# Swapping residues in a nanobody against a putative endonuclease

The target is a putative endonuclease from Bacteroidota.

Target sequence: MENSKFYVYILYSVTVDKFYIGYTSNLEERIIRHNQKSKGFTGQFNDWELKYHEVFSSKHEAMTREKQIKNWKSRTKILELINKI

Starting nanobody: EVQLVESGGGVVQPGGSLRLSCAASGFIFSIDSMYWYRQAAGIERELIAAINFVGRGNYVDSVKGRFTISRDNSENTMYLQMNSLRAEDTGLYYCARPGELRLIPGKIKVQFSWGQGTLVTVSS

Predicted complex (target, then binder):
């Protein structure tokens, strides 16, 4: 039996210059899904790259961490986390 | 060491076609998004096309319908098929791979790895 793993992740898109923070139980599938959405050239955001992730054994911990990171509302803090400062 | 080597540039007449290649090494190509930029004389490099790791491409309006970006992960190579070329497509074409992110005032700066560029000249 596969043990449950939950991921908090941070994606970045060069084309739209945005971070995306999320959580999931299947990181690879979620990243693929983010990149399969198509919108022509306006809103060029299908080039999402994984920049950071954390692993948890509990969905609650992952959800709490996701909310914490989102609440920073700070590109500086997100970048410090990605660079492990 | 990341290396990107563009090739396939040349001189063509308006309406002509060229296919550019970007051979990549020094990183895991199959999981990265890749980018084509071009630089005409007197302007900054501009993004013209992007391809993500699942093979979906995006294009700026000026090349949409004429250019097709593609990748072959087994050969670590990205391509740009350029059809119906126009004089305004003249420039130095670079492939690019994003690296580290840096914060500068008011925005994120992406530290790209760049190739040397391949020259495309569209002239009558």
């Amino acid at each position: 039996m596969e043990n449950s793993k939950f991921y908090v992740y941070i994606l970045y898109s060069v084309t739209v210059d945005k971070f995306y923070i999320g959580y999931t139980s299947n990181l690879e599938e979620r990243i693929i899904r983010h990149n399969q959405k198509s919108k022509g050239f306006t809103g060029q955001f299908n080039d999402w790259e994984l920049k950071y992730h954390e692993v948890f054994s509990s969905k609650h911990e992952a959800m709490t961490r996701e909310k914490q990171i989102k609440n920073w509302k700070s590109r500086t803090k997100i970048l410090e986390l990605i660079n492990k400062i | 060491e990341v290396q990107l080597v563009e090739s396939g540039g040349g001189v063509v007449q308006p309406g002509g076609s060229l296919r550019l290649s970007c051979a990549a090494s020094g990183f895991i190509f199959s999981i990265d998004s890749m980018y084509w930029y071009r630089q005409a004389a007197g302007i900054e490099r501009e993004l013209i096309a992007a391809i993500n790791f699942v093979g979906r491409g995006n294009y700026v309006d000026s090349v949409k319908g004429r250019f097709t970006i593609s990748r072959d992960n087994s050969e670590n190579t990205m391509y740009l098929q350029m059809n119906s070329l126009r004089a305004e497509d003249t420039g130095l074409y670079y492939c690019a791979r994003p690296g580290e992110l840096r914060l500068i005032p008011g925005k994120i700066k992406v530290q790209f790895s760049w190739g040397q560029g391949t020259l495309v000249t569209v002239s009558s």

Every structure and change in binding described here is a computed prediction rather than a measurement.

## 1. Is the L101E mutant predicted to outperform the starting design?

No, it underperforms, so the starting design remains the parent. Leu101, in the binder's CDR3 loop, nestles among target Tyr12, Phe19, Lys51 and Leu79. With glutamate, no reliable pose emerges, probably because this largely greasy patch accommodates a charge poorly.

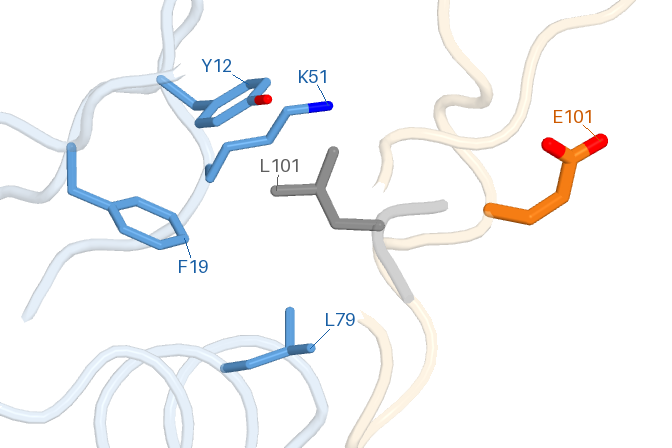
L101E overlaid on the parent's pose, with the old side chain gray, the new orange, and target Tyr12, Phe19, Lys51 and Leu79 blue. These views use one predicted model apiece and draw its polar contacts as dashes; the text counts only contacts that most of the models share.

## 2. What is the expected effect of Y35P+R56M+G99R?

Binding is likely impaired. The parent's Tyr35, Arg56 and Gly99 hydrogen-bond to target Asp47, Gln36 and Lys51, respectively. Proline and methionine lack the old polar groups, but the mutant's placement is uncertain and no single swap can be blamed.

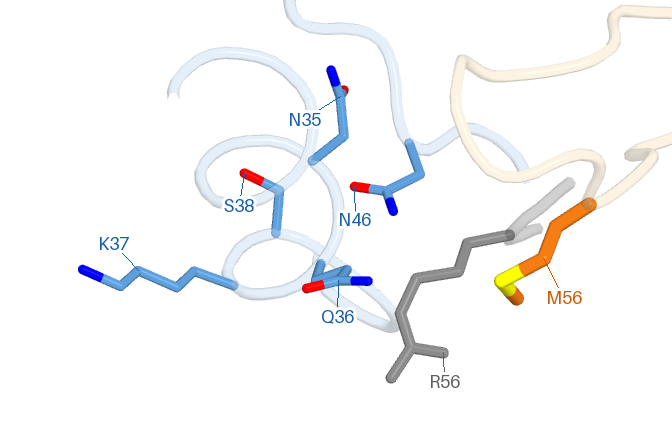
R56M near target Asn35, Gln36 and Lys37.

## 3. Is the binder predicted to attach better after I108R?

No, it attaches less well. Binder Ile108 rests against target Tyr12, Phe19 and Arg75. The mutant has no dependable pose, though a positive charge beside Arg75 is a plausible problem.

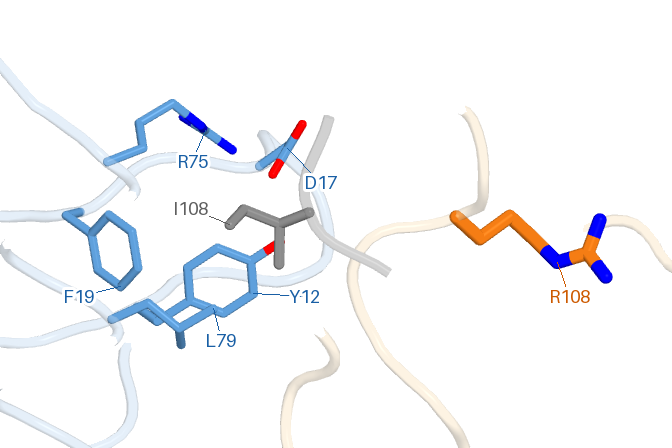
I108R overlaid on the parent's pose, near target Tyr12, Phe19 and Arg75.

## 4. Is binding lost with S33E+R56F+Y59Q?

Yes, predicted binding declines, and the pose is unresolved. The parent's Ser33 backbone bonds to target Glu49 and its Arg56 to target Gln36, while its Tyr59 has no lasting contact. Repulsion from Glu49 or loss of arginine's hydrogen bond could contribute.

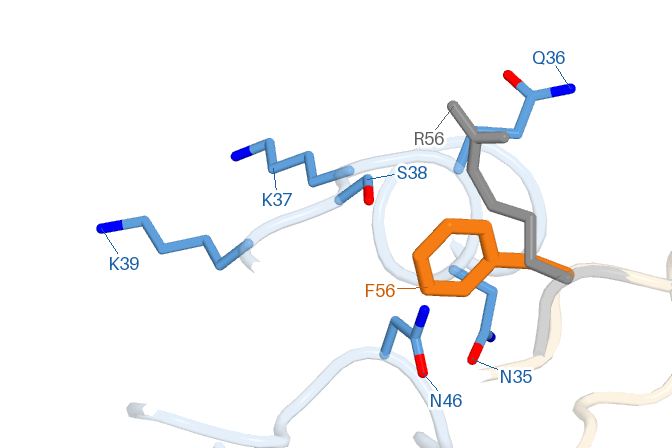
R56F overlaid on the parent's pose, near target Asn35, Gln36 and Lys37.

## 5. How does N58G stack up against the parent?

It comes out ahead in predicted binding and becomes the parent. In CDR2, Asn58 only grazes target Gln44 and Asn46, and glycine brushes Phe41 and Phe45 instead. Binder Asn52 gains contact with Phe45, so removing the side chain may let the loop settle closer.

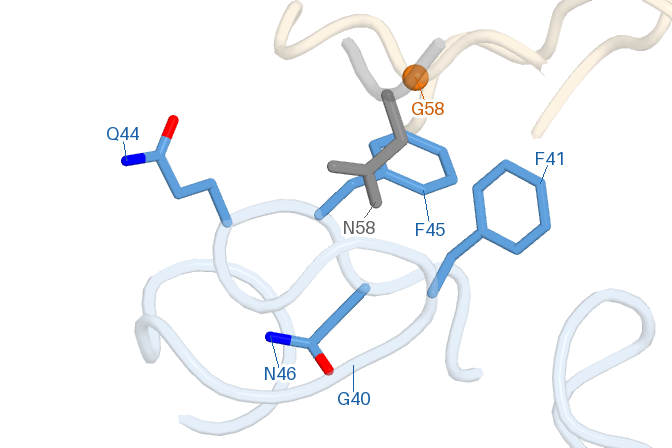
N58G near target Phe41, Gln44, Phe45 and Asn46.

## 6. Does I108N bring stronger binding?

No, modelled binding weakens. Asparagine keeps contact with target Arg75 and adds a backbone hydrogen bond there, but leaves Tyr12 and Phe19. Contacts also shift elsewhere, yet both swaps at this position suggest those rings need a nonpolar neighbour.

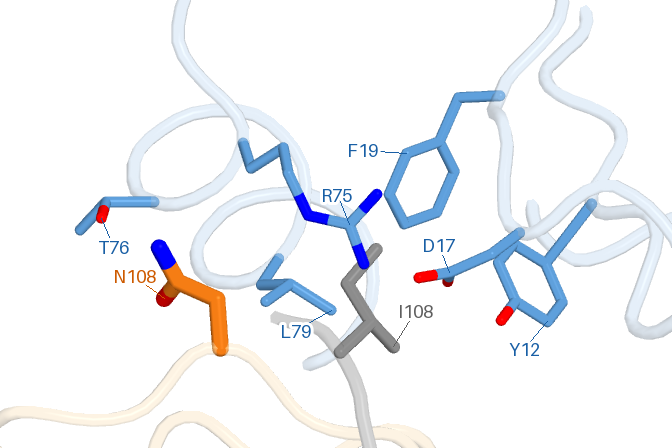
I108N near target Tyr12, Phe19 and Arg75.

## 7. Does V54I+L101D+R102S outperform the parent?

No, it is predicted to underperform, with no trustworthy pose. The parent's Val54 touches target Asn35, and its Arg102 skims target Leu79. Another acid replacing binder Leu101 is the natural suspect, although the swaps are not separated here.

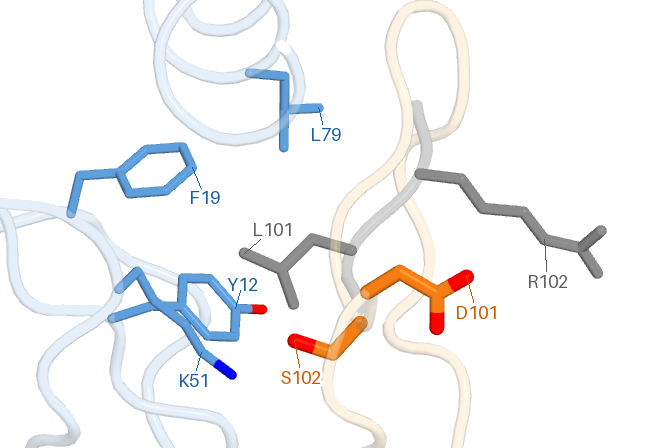
L101D+R102S overlaid on the parent's pose, near target Tyr12, Phe19, Lys51 and Leu79.

## 8. What should we expect from P98R?

Binding is likely comparable, and the parent stays. Binder Pro98 scarcely reaches target Val14 and Glu49. Arginine contacts both, forms a salt bridge with Glu49 and bonds to the target's Asp47 backbone. Binder Ser33 loses its bond to Glu49, which may offset the gains.

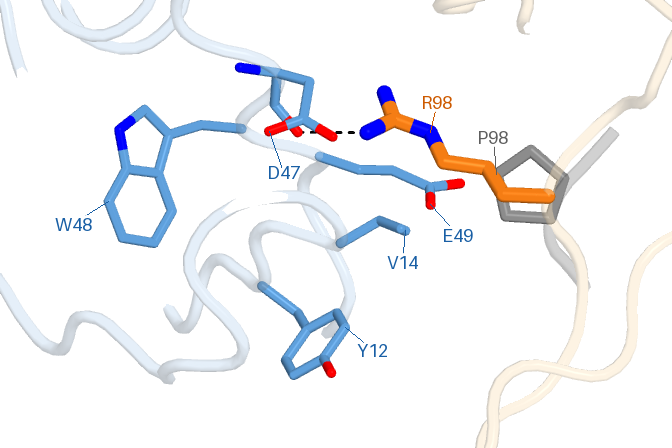
P98R near target Val14, Asp47 and Glu49.

## 9. With Gly58 in place, does L101E help the binder attach?

No, it is predicted to attach far less well. Binder Leu101 still sits among target Tyr12, Phe19, Lys51 and Leu79, and glutamate again leaves no convincing pose. The improved CDR2 apparently cannot compensate.

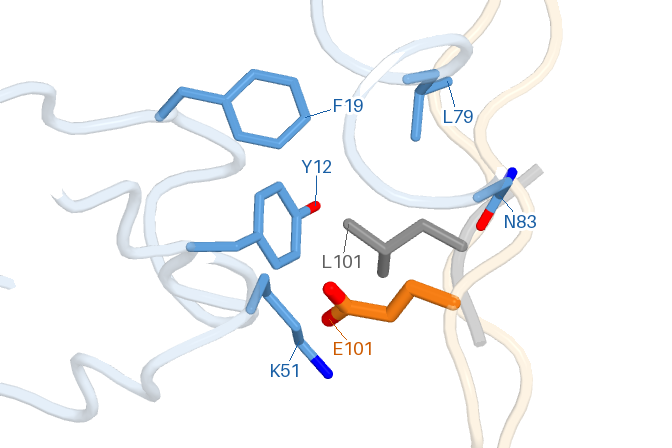
L101E overlaid on the parent's pose, near target Tyr12, Phe19, Lys51, Leu79 and Asn83.

## 10. Does G99L cost any binding?

No, computed binding is preserved, though the swap is not kept. Binder Gly99's backbone bond to target Lys51 disappears, as does Ser33's to target Glu49, and leucine finds no steady partner. The contacts do not explain this tolerance.

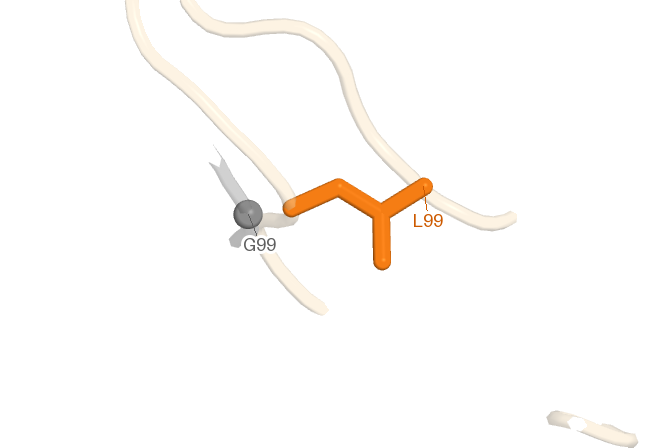
G99L, with no target residue close enough to draw.

## 11. Where does V54P stand against the parent?

It falls behind in predicted binding. Proline touches target Asn35 as valine does, but binder Phe53 loses its Asn35 contact, perhaps because proline constrains CDR2. Binder Gly99's bond to target Lys51 also goes, although G99L suggests that loss is tolerable.

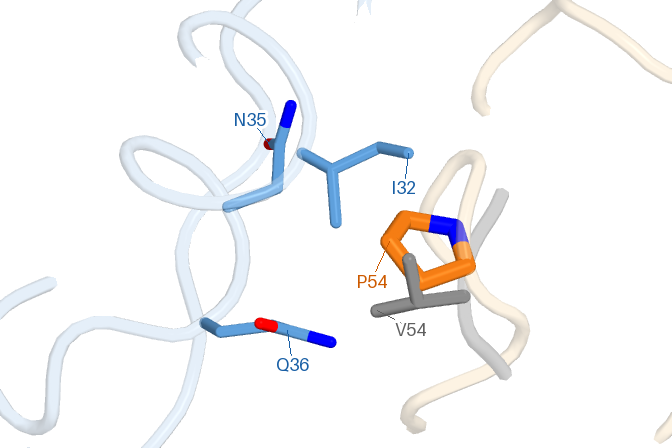
V54P near target Ile32, Asn35 and Gln36.

## 12. Does N52H strengthen binding?

No, predicted binding weakens sharply. Binder Asn52 hydrogen-bonds to the target backbone at Asn35 and Asn46 and leans on Phe45. The mutant cannot be placed reliably. Histidine's larger ring probably fails to match the spacing those bonds require.

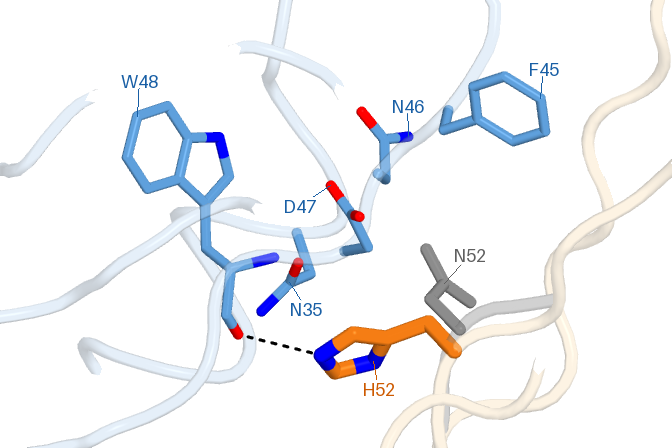
N52H near target Asn35, Phe45 and Asn46.

## 13. Does I31L+F53L+R102L outperform the parent?

Yes, it is predicted to, and all three swaps carry forward. Binder position 31 still has no steady contact, and position 102 still just grazes target Leu79. Leu53 keeps phenylalanine's contacts with target Ile32 and Asn35 but drops target Ile31.

Meanwhile, binder Val54 gains target Ile32 and Gln36, and binder Pro98 gains target Val14. A snugger fit may explain the improvement, but no swap earns individual credit.

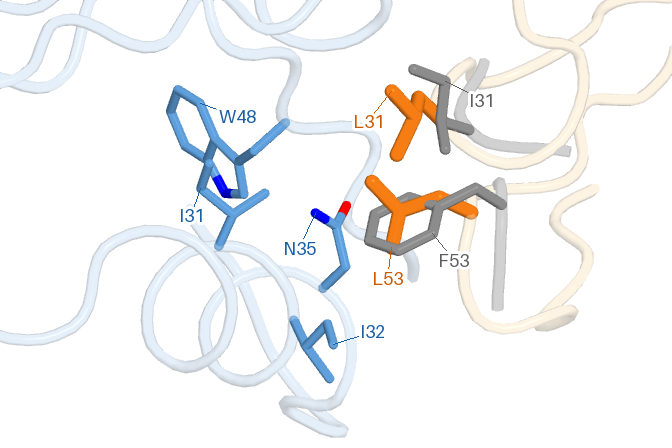
F53L+I31L with target Ile31, Ile32, Asn35 and Trp48.

## 14. What is the expected outcome of G58N+G99P+I104V?

Binding is likely impaired. Asn58 presses on target Phe45, which glycine only brushes. Pro99 keeps the backbone bond to target Lys51 and adds Val14, while binder position 104 remains unengaged. Among other shifts, binder Ile108 loses target Tyr12 and binder Val54 loses target Ile32. Undoing the helpful N58G may contribute.

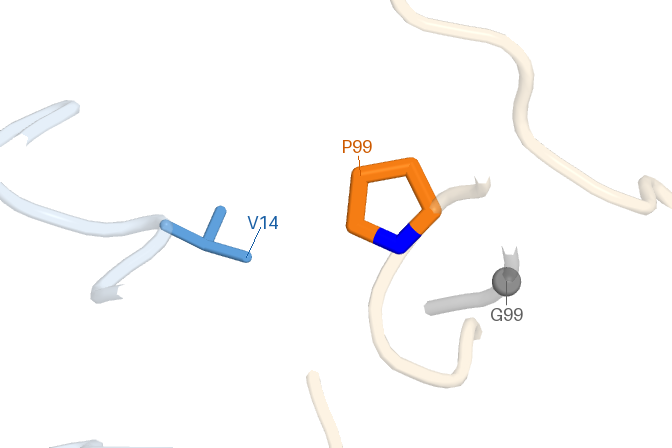
G99P beside target Val14.

## 15. Does the binder attach better after D32R?

Yes, it is predicted to attach better, and this mutant becomes the parent. In CDR1, Asp32 sits near the similarly negative target Glu49. Arginine lies against Glu49 and forms a salt bridge. Turning repulsion into attraction seems to outweigh having positive target Lys51 nearby.

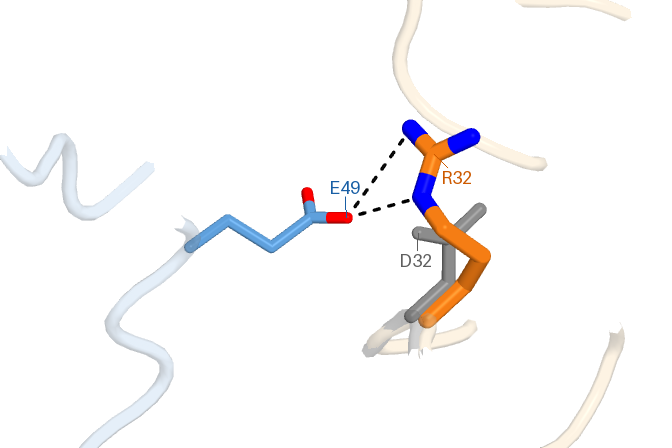
D32R beside target Glu49.

## 16. Is binding lost with R32F+S33D+L102H?

Yes, predicted binding declines steeply, leaving no credible pose. Phenylalanine cannot keep Arg32's salt bridge to target Glu49, and aspartate puts an acid where Ser33 skims target Asp47 and Glu49. Both could hurt, as might replacing Leu102, which lightly touches target Leu79.

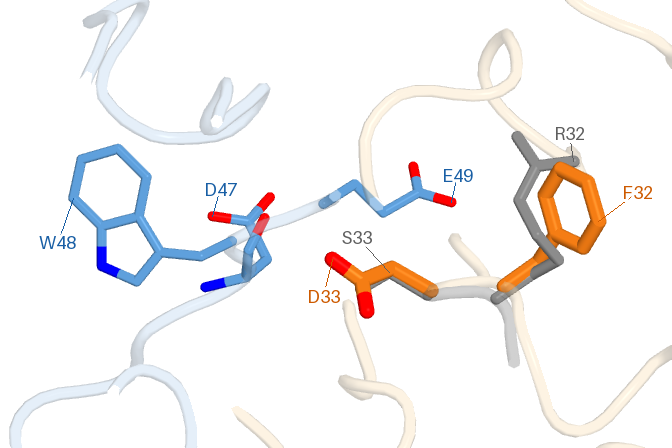
R32F+S33D overlaid on the parent's pose, near target Asp47, Trp48 and Glu49.

## What does this target want from a binder?

The best design carries I31L+D32R+F53L+N58G+R102L. Its predicted binding is far better than the starting design's, with moderate confidence in the modelled interface.

Final nanobody: EVQLVESGGGVVQPGGSLRLSCAASGFIFSLRSMYWYRQAAGIERELIAAINLVGRGGYVDSVKGRFTISRDNSENTMYLQMNSLRAEDTGLYYCARPGELLLIPGKIKVQFSWGQGTLVTVSS

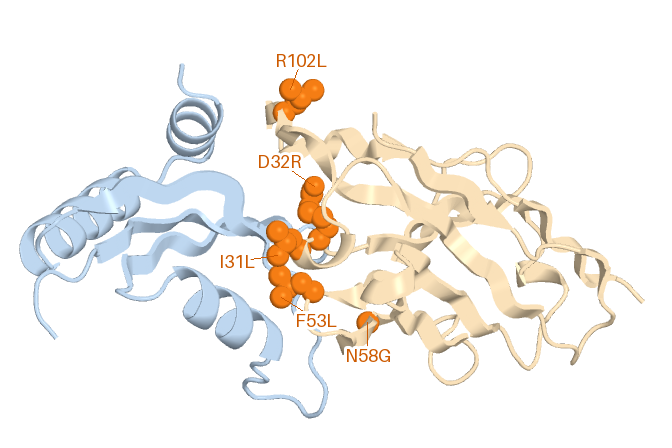
The final complex, with the target pale blue, the binder pale orange and side chains that differ from the start as orange spheres.

The predictions favor hydrophobic CDR3 side chains over the target patch formed by Tyr12, Val14, Phe19 and Leu79. Binder Leu101 and Ile108 have the clearest support, while Leu103 and Val110 add contacts but are untested.

In CDR2, they favor a compact hydrogen-bonding Asn52, valine at 54 and glycine at 58, facing the target around Asn35 and Phe45. In CDR1, they favor positive Arg32 opposite target Glu49. Binder Tyr35 and Arg56 supply hydrogen bonds, though neither is swapped alone, and the leucines at 31, 53 and 102 are supported only as a set.

The predictions argue against acids at binder position 101, polar or charged residues at 108, histidine at 52, proline at 54 and, less certainly, acids at 33. Extra contacts alone are not enough: P98R adds a salt bridge and a hydrogen bond yet leaves predicted binding about level.